The target was an HhH-GPD domain-containing protein from Planctomycetota.

Target sequence: MSVGPHTLRPERKIAPVLEALDERYGGKKRRDRAEPLAVLIRGVLSQNTSDVNSGRAYDSLREKFATWEDLAGAAPKDIAGAIRSGGLADQKAATIKCILDWLSSRDGYSLDFLRQLDSEEVEARLTAIKGVGVKTARLVLLFGFGRPVFVVDTHVLRVSKRLGLIPARCTREKAHVLLDDLVPDERKYSGHLNMIEHGRRTCLARSPDCPGCPVRRWCLYVRGTFE

Starting minibinder sequence: DPFEEYLGDEDIDQEQLKNYREAWLDFLEQGDPQGALDMLEIAYDSNDGFTPKQAKMRKFLSKAIDATEKLVKEAAAQ

Computed backbone of the complex, before any changes:
């Protein structure tokens, strides 16, 4: 096995990888935090589909149901009809109803009561809702509450495995733990967004553009040592 | 329908397969083969192949993606 940047341990590899991604895709700075409930609903709609599909679904949903109260009062079939462009509309509509039913016993449709809880408790409460996974809960933490948690979607998982930042046979659950520990808190926001952009534009699931890859020097996949 | 050959195959996750098929058919009914293709590519990525069931699902999804790419091209030519 030849020695080089691709053989670096993950803790030595992470900083130069993130710097190269920032250089290629732009450093991302946090702007205004999004409404946490909107993030949660968008997160549900993003399951098993593309940003284009889920974005259209969210826009359609809010055109039809302008307030959270309107959405909470809607029949599941009407919700499913509004979000067809996101795929799996019936399952996602059921999850949205579960979320809104969960909130119906509180002061308005808001996640603000979670702000005083630590990140582990917030994640536990959100993932207790059927259809809400760790990725969606962490999106709420990162984008809704501004908490420094690292979010692992399919792009992040593929990119991090190929680079050797985490084991190739790592489960998504383990990847959340490993990458959250690995990525410095101040880099989590930009790192998440840029790994997604990298996965969409360069490190494709099928036929990745390795010749054009800005991080290929650290990549186990390119060097043929990817397990 | 590329899914039909695999319905009932215990070596592939049947609930997941049926969910993908339902979404795929719904996108085509909407006249949106690009939406179907986008969904299948995410499904492919989600089945990273480290278990035998995931490996078989990934192989099937690659075939379904190829078939759906043809539908996208046909729609664009009209």

All structures and effects described here were predicted computationally, not measured, and may not reflect real binding.

In trial 1, p.Ile42Asp, placed in the starting design, was predicted to be unfavorable to binding. Ile42, in binder helix 2, had rested against target Asn48, Thr49 and Ser50. Aspartate instead formed a hydrogen bond with target Thr154 and a salt bridge with Arg172, while binder Glu29 lost its salt bridge to target Arg84. The new polar bonds apparently did not repay the lost packing and the cost of stripping water from a carboxylate.

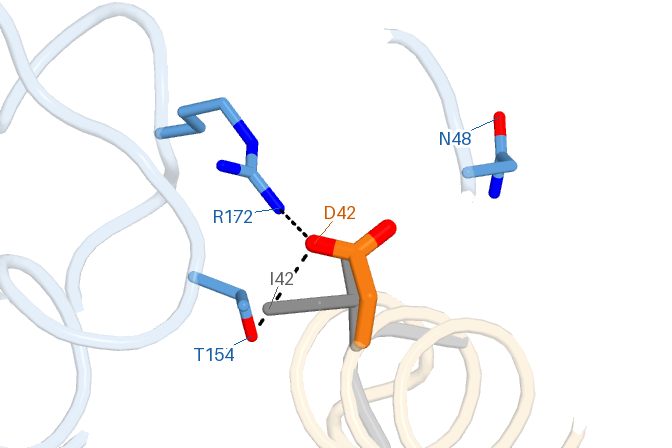
The p.Ile42Asp site with target Asn48, Thr154 and Arg172, the old binder overlaid on the new pose (old side chain gray, new orange, target residues blue). Here and below, any dashes link polar atoms that lie close in one sampled model; the description keeps to bonds found in a majority of the models.

In trial 2, the p.Gln30Glu + p.Gly35Asp variant was expected to be far less able to bind. In the template (the best design so far), Gln30 in helix 1 lay against target Arg84, and the Gly35 backbone in helix 2 hydrogen-bonded to target Asn53. The variant could not be placed reliably on the target. Such a close backbone approach may leave little room for a side chain, but neither substitution was tested alone.

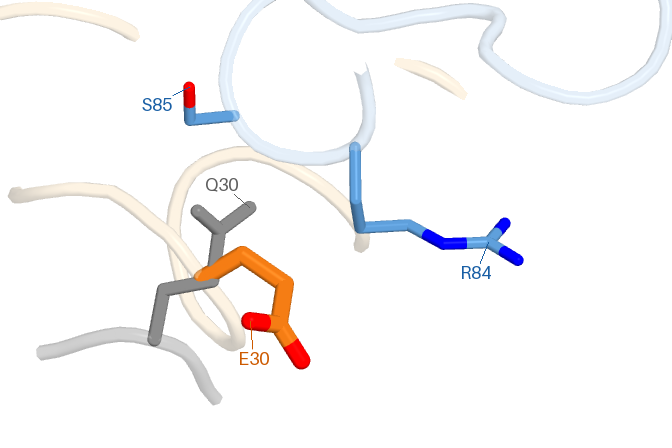
The p.Gln30Glu site with target Arg84 and Ser85.

Trial 3 introduced p.Ile42Ser. The predicted outcome was a loss of affinity. Serine exchanged the packing of isoleucine for a hydrogen bond to the backbone of target Thr49, and binder Glu29 again parted from target Arg84. Together with trial 1, this suggested that nonpolar bulk mattered more here than hydrogen bonding.

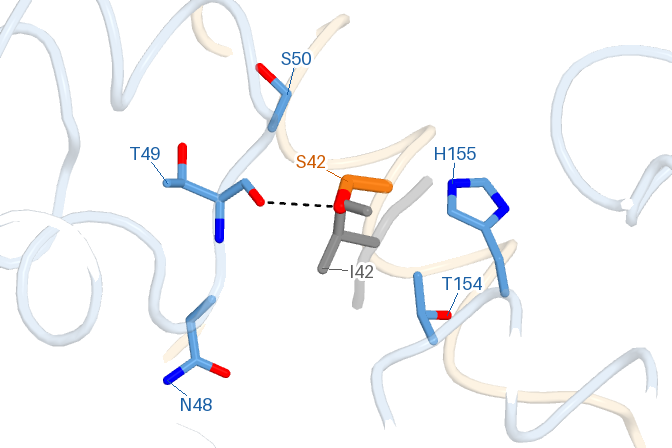
The p.Ile42Ser site with target Asn48, Thr49, Ser50, Thr154 and His155.

In trial 4, p.Phe50Asp appeared unfavorable to modelled binding. Phe50, in a binder loop, had lain against target Arg169, and aspartate formed a salt bridge with it instead. Binder Phe27 and Gln30 also lost contact with target Gly87 and Arg84, respectively. Arginine offers a hydrocarbon stem as well as a charge, and covering it may have been worth more than an ion pair.

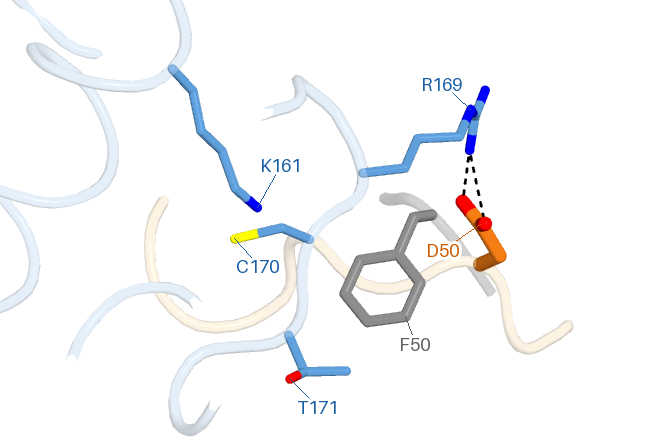
The p.Phe50Asp site with target Lys161, Arg169, Cys170 and Thr171.

In trial 5, p.Phe50Leu was expected to leave the binder about as able to bind as before. Leucine preserved the packing against target Arg169 and added a backbone hydrogen bond to it. An aromatic ring therefore seemed dispensable if the side chain stayed nonpolar. The template kept Phe50.

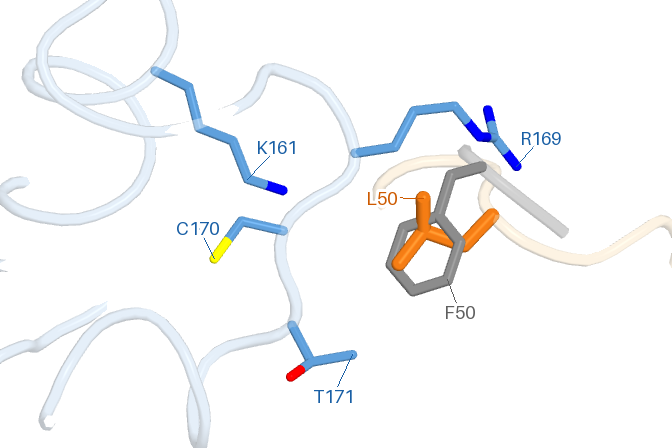
The p.Phe50Leu site with target Lys161, Arg169, Cys170 and Thr171.

Trial 6 tested p.Met39Gln, for which the prediction was a loss of affinity. Met39, in helix 2, had only grazed target Asn48, Thr49 and Asn53, and glutamine grazed Asn48 alone. In binder helix 1, Phe27 lost contact with target Ser85, and Glu29 and Gln30 with target Arg84. A nonpolar residue here may have helped seat that neighboring helix.

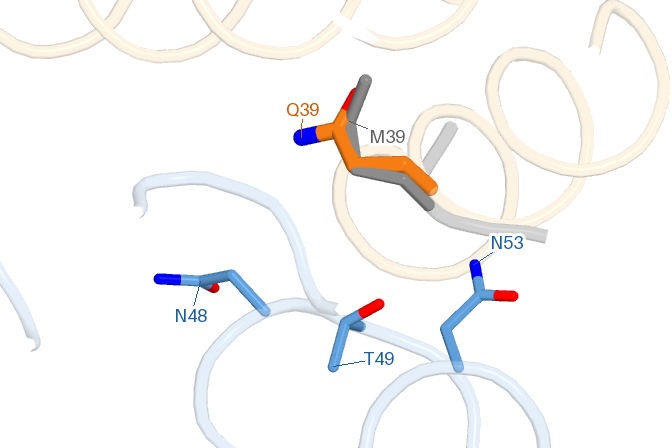
The p.Met39Gln site with target Asn48, Thr49 and Asn53.

In trial 7, p.Asp48Pro was computed to be highly unfavorable to binding. Asp48, in a binder loop, had formed a salt bridge with target Lys161, whereas the variant had no dependable bound arrangement. Proline removes the charge and restricts the backbone, and either effect could have contributed.

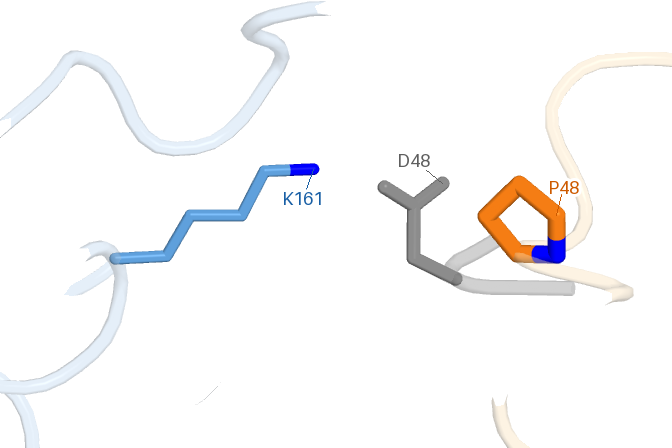
The p.Asp48Pro site with target Lys161.

In trial 8, the p.Ala23Val + p.Phe27Leu variant was expected to bind less well. Both positions lay in helix 1. Valine extended the contact of alanine with target Leu88 to include Gly87. Phenylalanine had spanned target Asn53, Ser85 and Gly87, but leucine reached only Ser85, and binder Asn19 lost its hydrogen bond to target Gln91. Reduced coverage was a plausible cause, although the substitutions were not separated.

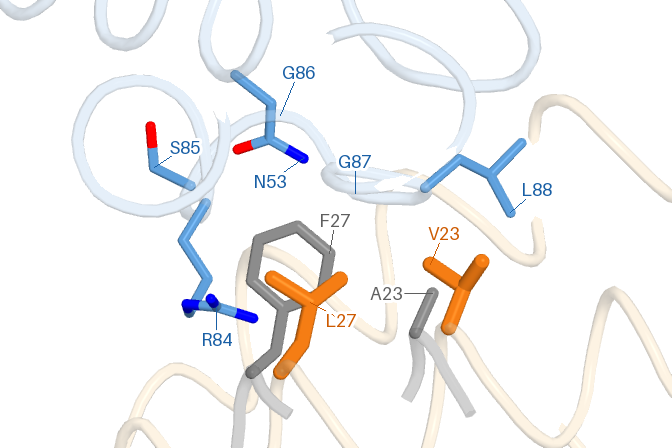
The p.Ala23Val + p.Phe27Leu sites with target Asn53, Arg84, Ser85, Gly86, Gly87 and Leu88.

Trial 9 combined p.Phe27Leu + p.Asp38Pro. The predicted outcome was weaker binding. Leucine again reached only target Ser85, while proline in helix 2 settled against target Ser50, which aspartate had merely brushed. Binder Gln16 and Tyr20 gained hydrogen bonds to target Asn48, but binder Glu29 and Asp45 lost their respective salt bridge to target Arg84 and packing on Thr154. The shared loss of Phe27 in trials 8 and 9 was suggestive, though proline could also have strained the helix.

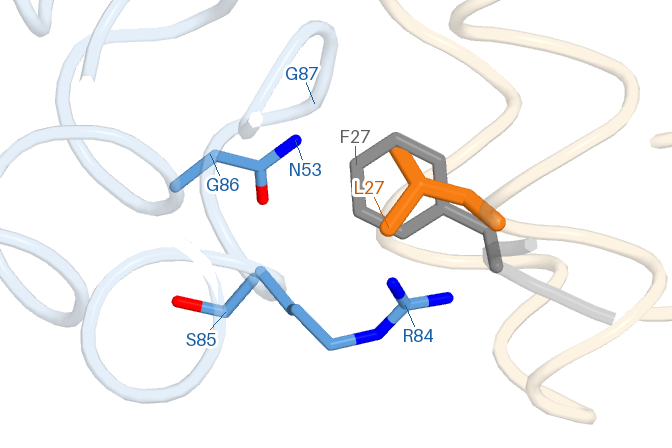
The p.Phe27Leu site with target Asn53, Arg84, Ser85, Gly86 and Gly87.

In trial 10, p.Met39Phe was predicted to be favorable to binding. Where methionine had made only glancing contacts, the ring packed against target Leu88. A larger, more rigid hydrophobic group probably filled space beside this leucine, consistent with the poorer result for polar glutamine. This variant became the template.

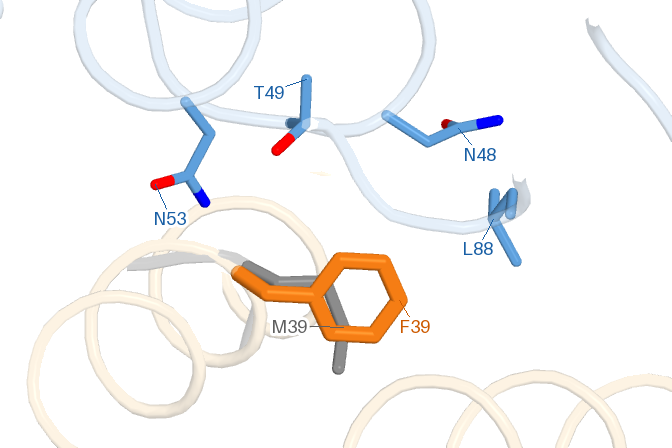
The p.Met39Phe site with target Asn48, Thr49, Asn53 and Leu88.

In trial 11, p.Ser62Asp was expected to leave binding essentially unchanged. Ser62, in helix 3, had scarcely reached target Arg206, and aspartate formed a salt bridge with it. That arginine was already paired with binder Asp66, which may have limited the value of another acid. The substitution was not retained at this stage.

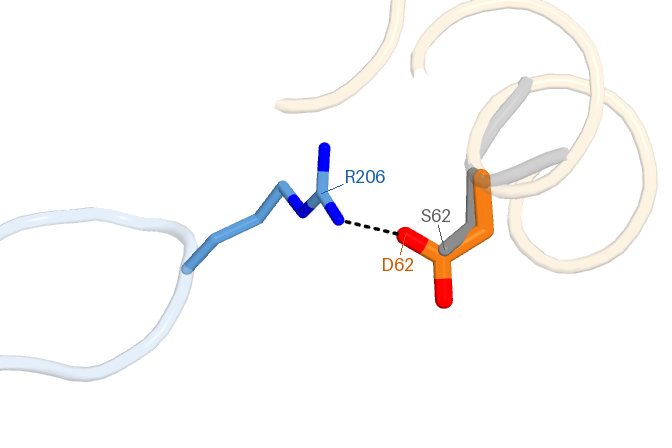
The p.Ser62Asp site with target Arg206.

Trial 12 introduced p.Gly35His + p.Phe50Trp, and the prediction was a large loss of affinity. The template's Gly35 had hydrogen-bonded to target Asn53 and its Phe50 had packed against target Arg169, but no credible complex emerged for the variant. As in trial 2, crowding at position 35 was a possible cause, though the bulkier tryptophan could not be excluded.

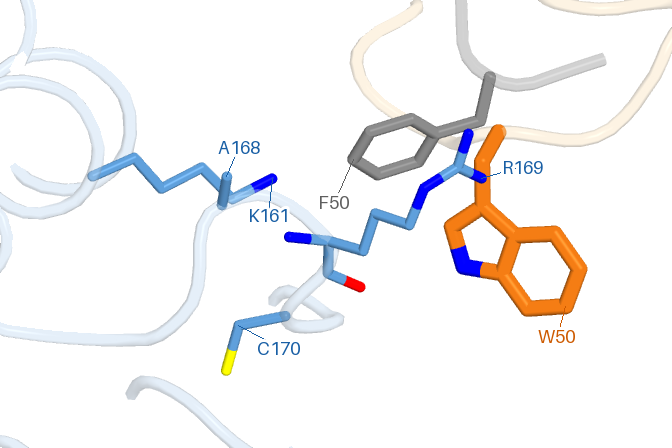
The p.Phe50Trp site with target Lys161, Ala168, Arg169 and Cys170.

In trial 13, p.Phe50Leu + p.Ile65Val appeared favorable to modelled binding. Leucine again packed against target Arg169 and hydrogen-bonded to it through the backbone, and now also reached target Thr171. Valine, in helix 3, kept the contact of isoleucine with target Arg206. The smaller side chains may have allowed a closer fit, but leucine alone had been neutral in an earlier template and valine was not tested alone. Both were carried forward.

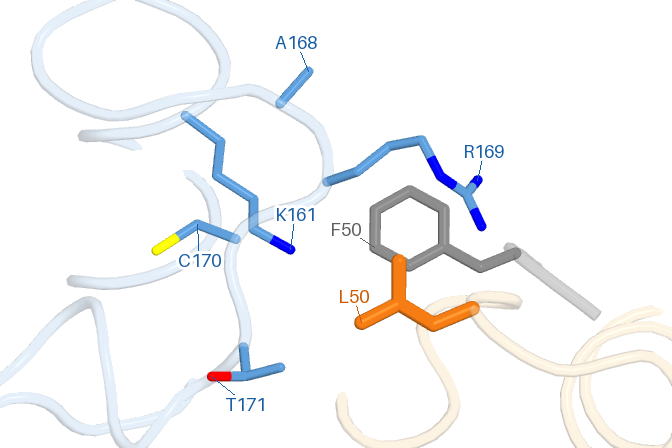
The p.Phe50Leu site with target Lys161, Ala168, Arg169, Cys170 and Thr171.

In trial 14, the p.Asp26Tyr + p.Phe39Tyr variant was expected to be less able to bind. Tyr26, in helix 1, replaced a salt bridge to target Arg84 with packing on Arg84 and Ser85. Phe39 had by then covered target Thr49, Gly87 and Leu88, whereas Tyr39 retained only Thr49. Binder Glu69 gained a salt bridge to target Arg206, but binder Glu29 lost its own to target Arg84. Lost charge pairing, a poorly accommodated hydroxyl at position 39, or both could have been responsible.

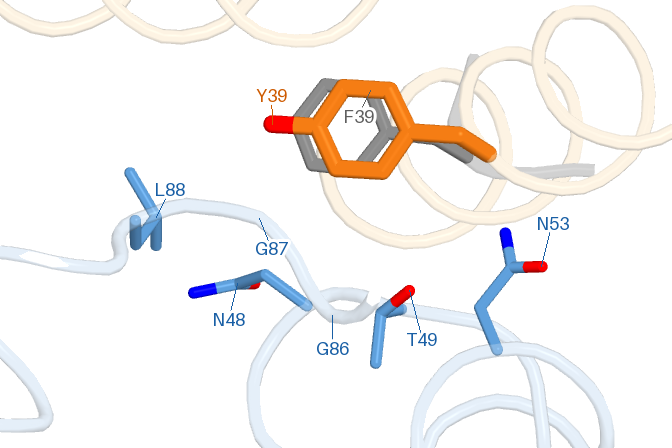
The p.Phe39Tyr site with target Asn48, Thr49, Asn53, Gly86, Gly87 and Leu88.

Trial 15 tested p.Asp48Glu. The predicted outcome was no appreciable change in affinity. Glutamate maintained the salt bridge to target Lys161, although binder Leu50 lost contact with target Thr171. Either acid apparently suited the position, and the template kept Asp48.

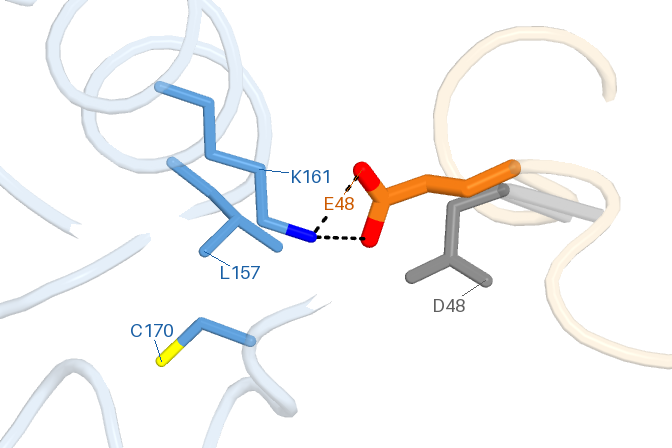
The p.Asp48Glu site with target Leu157, Lys161 and Cys170.

In trial 16, p.Asp48Trp was computed to be strongly unfavorable to binding. Tryptophan packed against target Lys161, Arg162 and Phe226 but gave up the salt bridge. Nearby, binder Leu50 lost its backbone hydrogen bond to target Arg169 and its contact with Thr171. Taken with the proline and glutamate variants, this suggested that the loop needed an acid that left its shape intact.

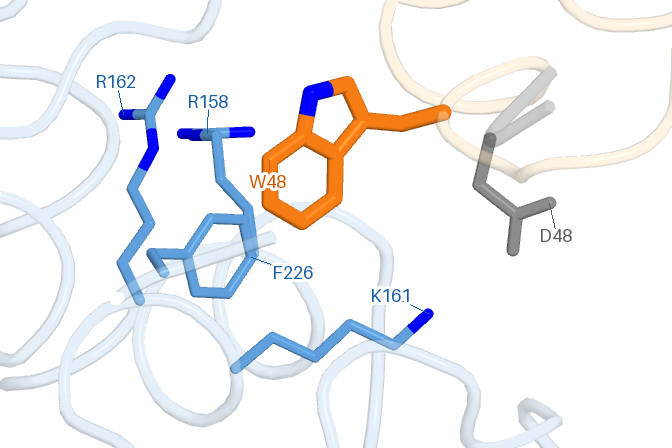
The p.Asp48Trp site with target Arg158, Lys161, Arg162 and Phe226.

In trial 17, the p.Tyr44Phe + p.Ser62Arg variant was expected to bind less well. Tyr44, in helix 2, had contacted target Ala205 and Arg206, and phenylalanine kept only the latter. Arg62 brought a positive charge close to that same arginine. Although binder Glu41 and Glu69 gained salt bridges to it, repulsion or reduced packing may have outweighed them.

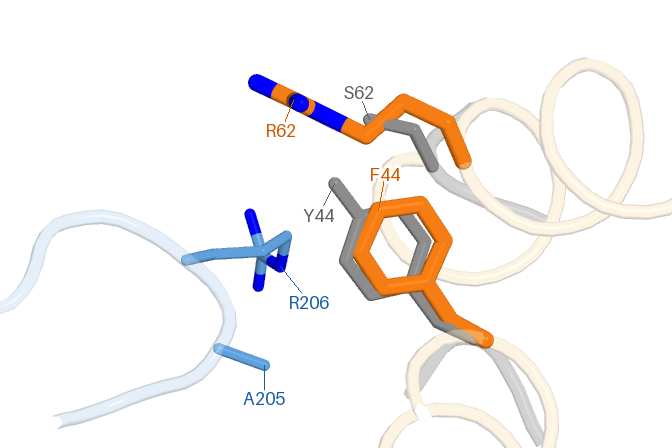
The p.Tyr44Phe + p.Ser62Arg sites with target Ala205 and Arg206.

Trial 18 combined p.Glu22Gln + p.Ser62Asp. The predicted outcome was a gain of affinity. Position 22, in helix 1, made no persistent target contact before or after, while Asp62 again paired with target Arg206. Binder Asn19 regained its hydrogen bond to target Gln91, binder Phe27 reached target Gly86, and binder Glu69 bridged to target Arg206. Removing Glu22, which lay near target Asp90 in the starting design, may have eased repulsion. However, Asp62 alone had been neutral in an earlier template, and neither substitution could be credited separately. Both were retained.

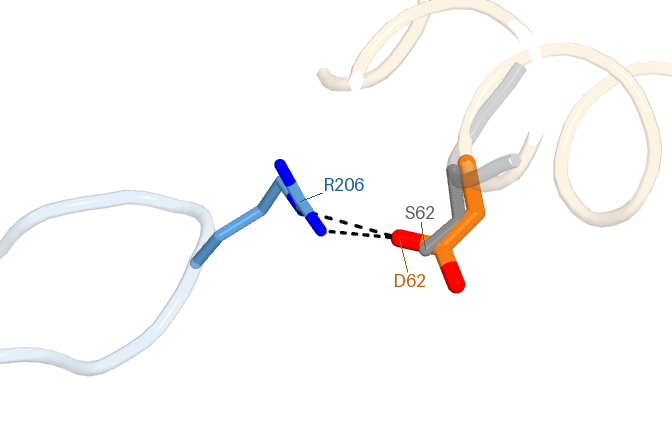
The p.Ser62Asp site with target Arg206.

The best design overall carried p.Glu22Gln + p.Met39Phe + p.Phe50Leu + p.Ser62Asp + p.Ile65Val. It was predicted to bind far better than the starting design, with a confidently modelled interface.

Final sequence: DPFEEYLGDEDIDQEQLKNYRQAWLDFLEQGDPQGALDFLEIAYDSNDGLTPKQAKMRKFLDKAVDATEKLVKEAAAQ

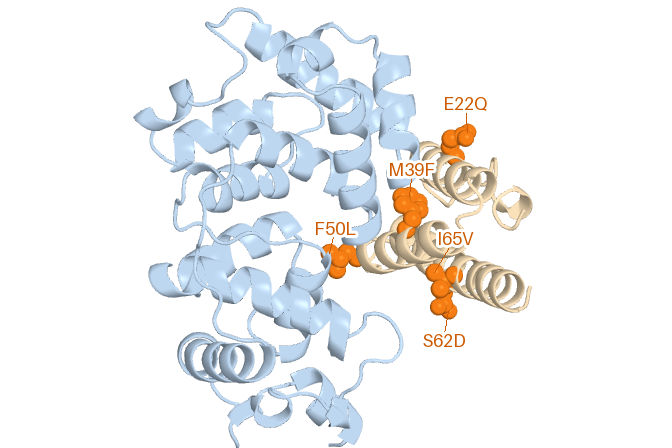
The final complex, with the target pale blue, the binder pale orange and side chains differing from the start shown as orange spheres.

Overall, the predictions favored nonpolar side chains over the target's uncharged loops. Binder Phe39 covered target Asn48, Thr49, Gly87 and Leu88, and was the only substitution that improved predicted binding on its own. Binder Ile42 covered target Asn48 to Ser50 and Thr154, and binder Phe27, supported only by paired trials, covered target Asn53 and Ser85 to Gly87. Leucine or phenylalanine at binder position 50 suited target Arg169.

Elsewhere, the favored design met the target's basic residues with acids: binder Asp26 with Arg84, Asp32 with Arg56, Asp45 with Arg158, and Asp48 with Lys161, where glutamate served equally well. Asp32 and Asp45 were never varied. Target Arg206 was flanked by binder Tyr44 and Val65 and paired with binder Asp62, Asp66 and Glu69.

The predictions argued against small or polar replacements for binder Ile42, glutamine at 39, aspartate at 50, and proline or tryptophan at 48. Less certainly, because they came with other substitutions, they disfavored replacing Gly35, shrinking Phe27, tyrosine at 26 or 39, and a positive charge facing target Arg206. A new salt bridge or hydrogen bond did not improve predicted binding when it came at the expense of nonpolar packing.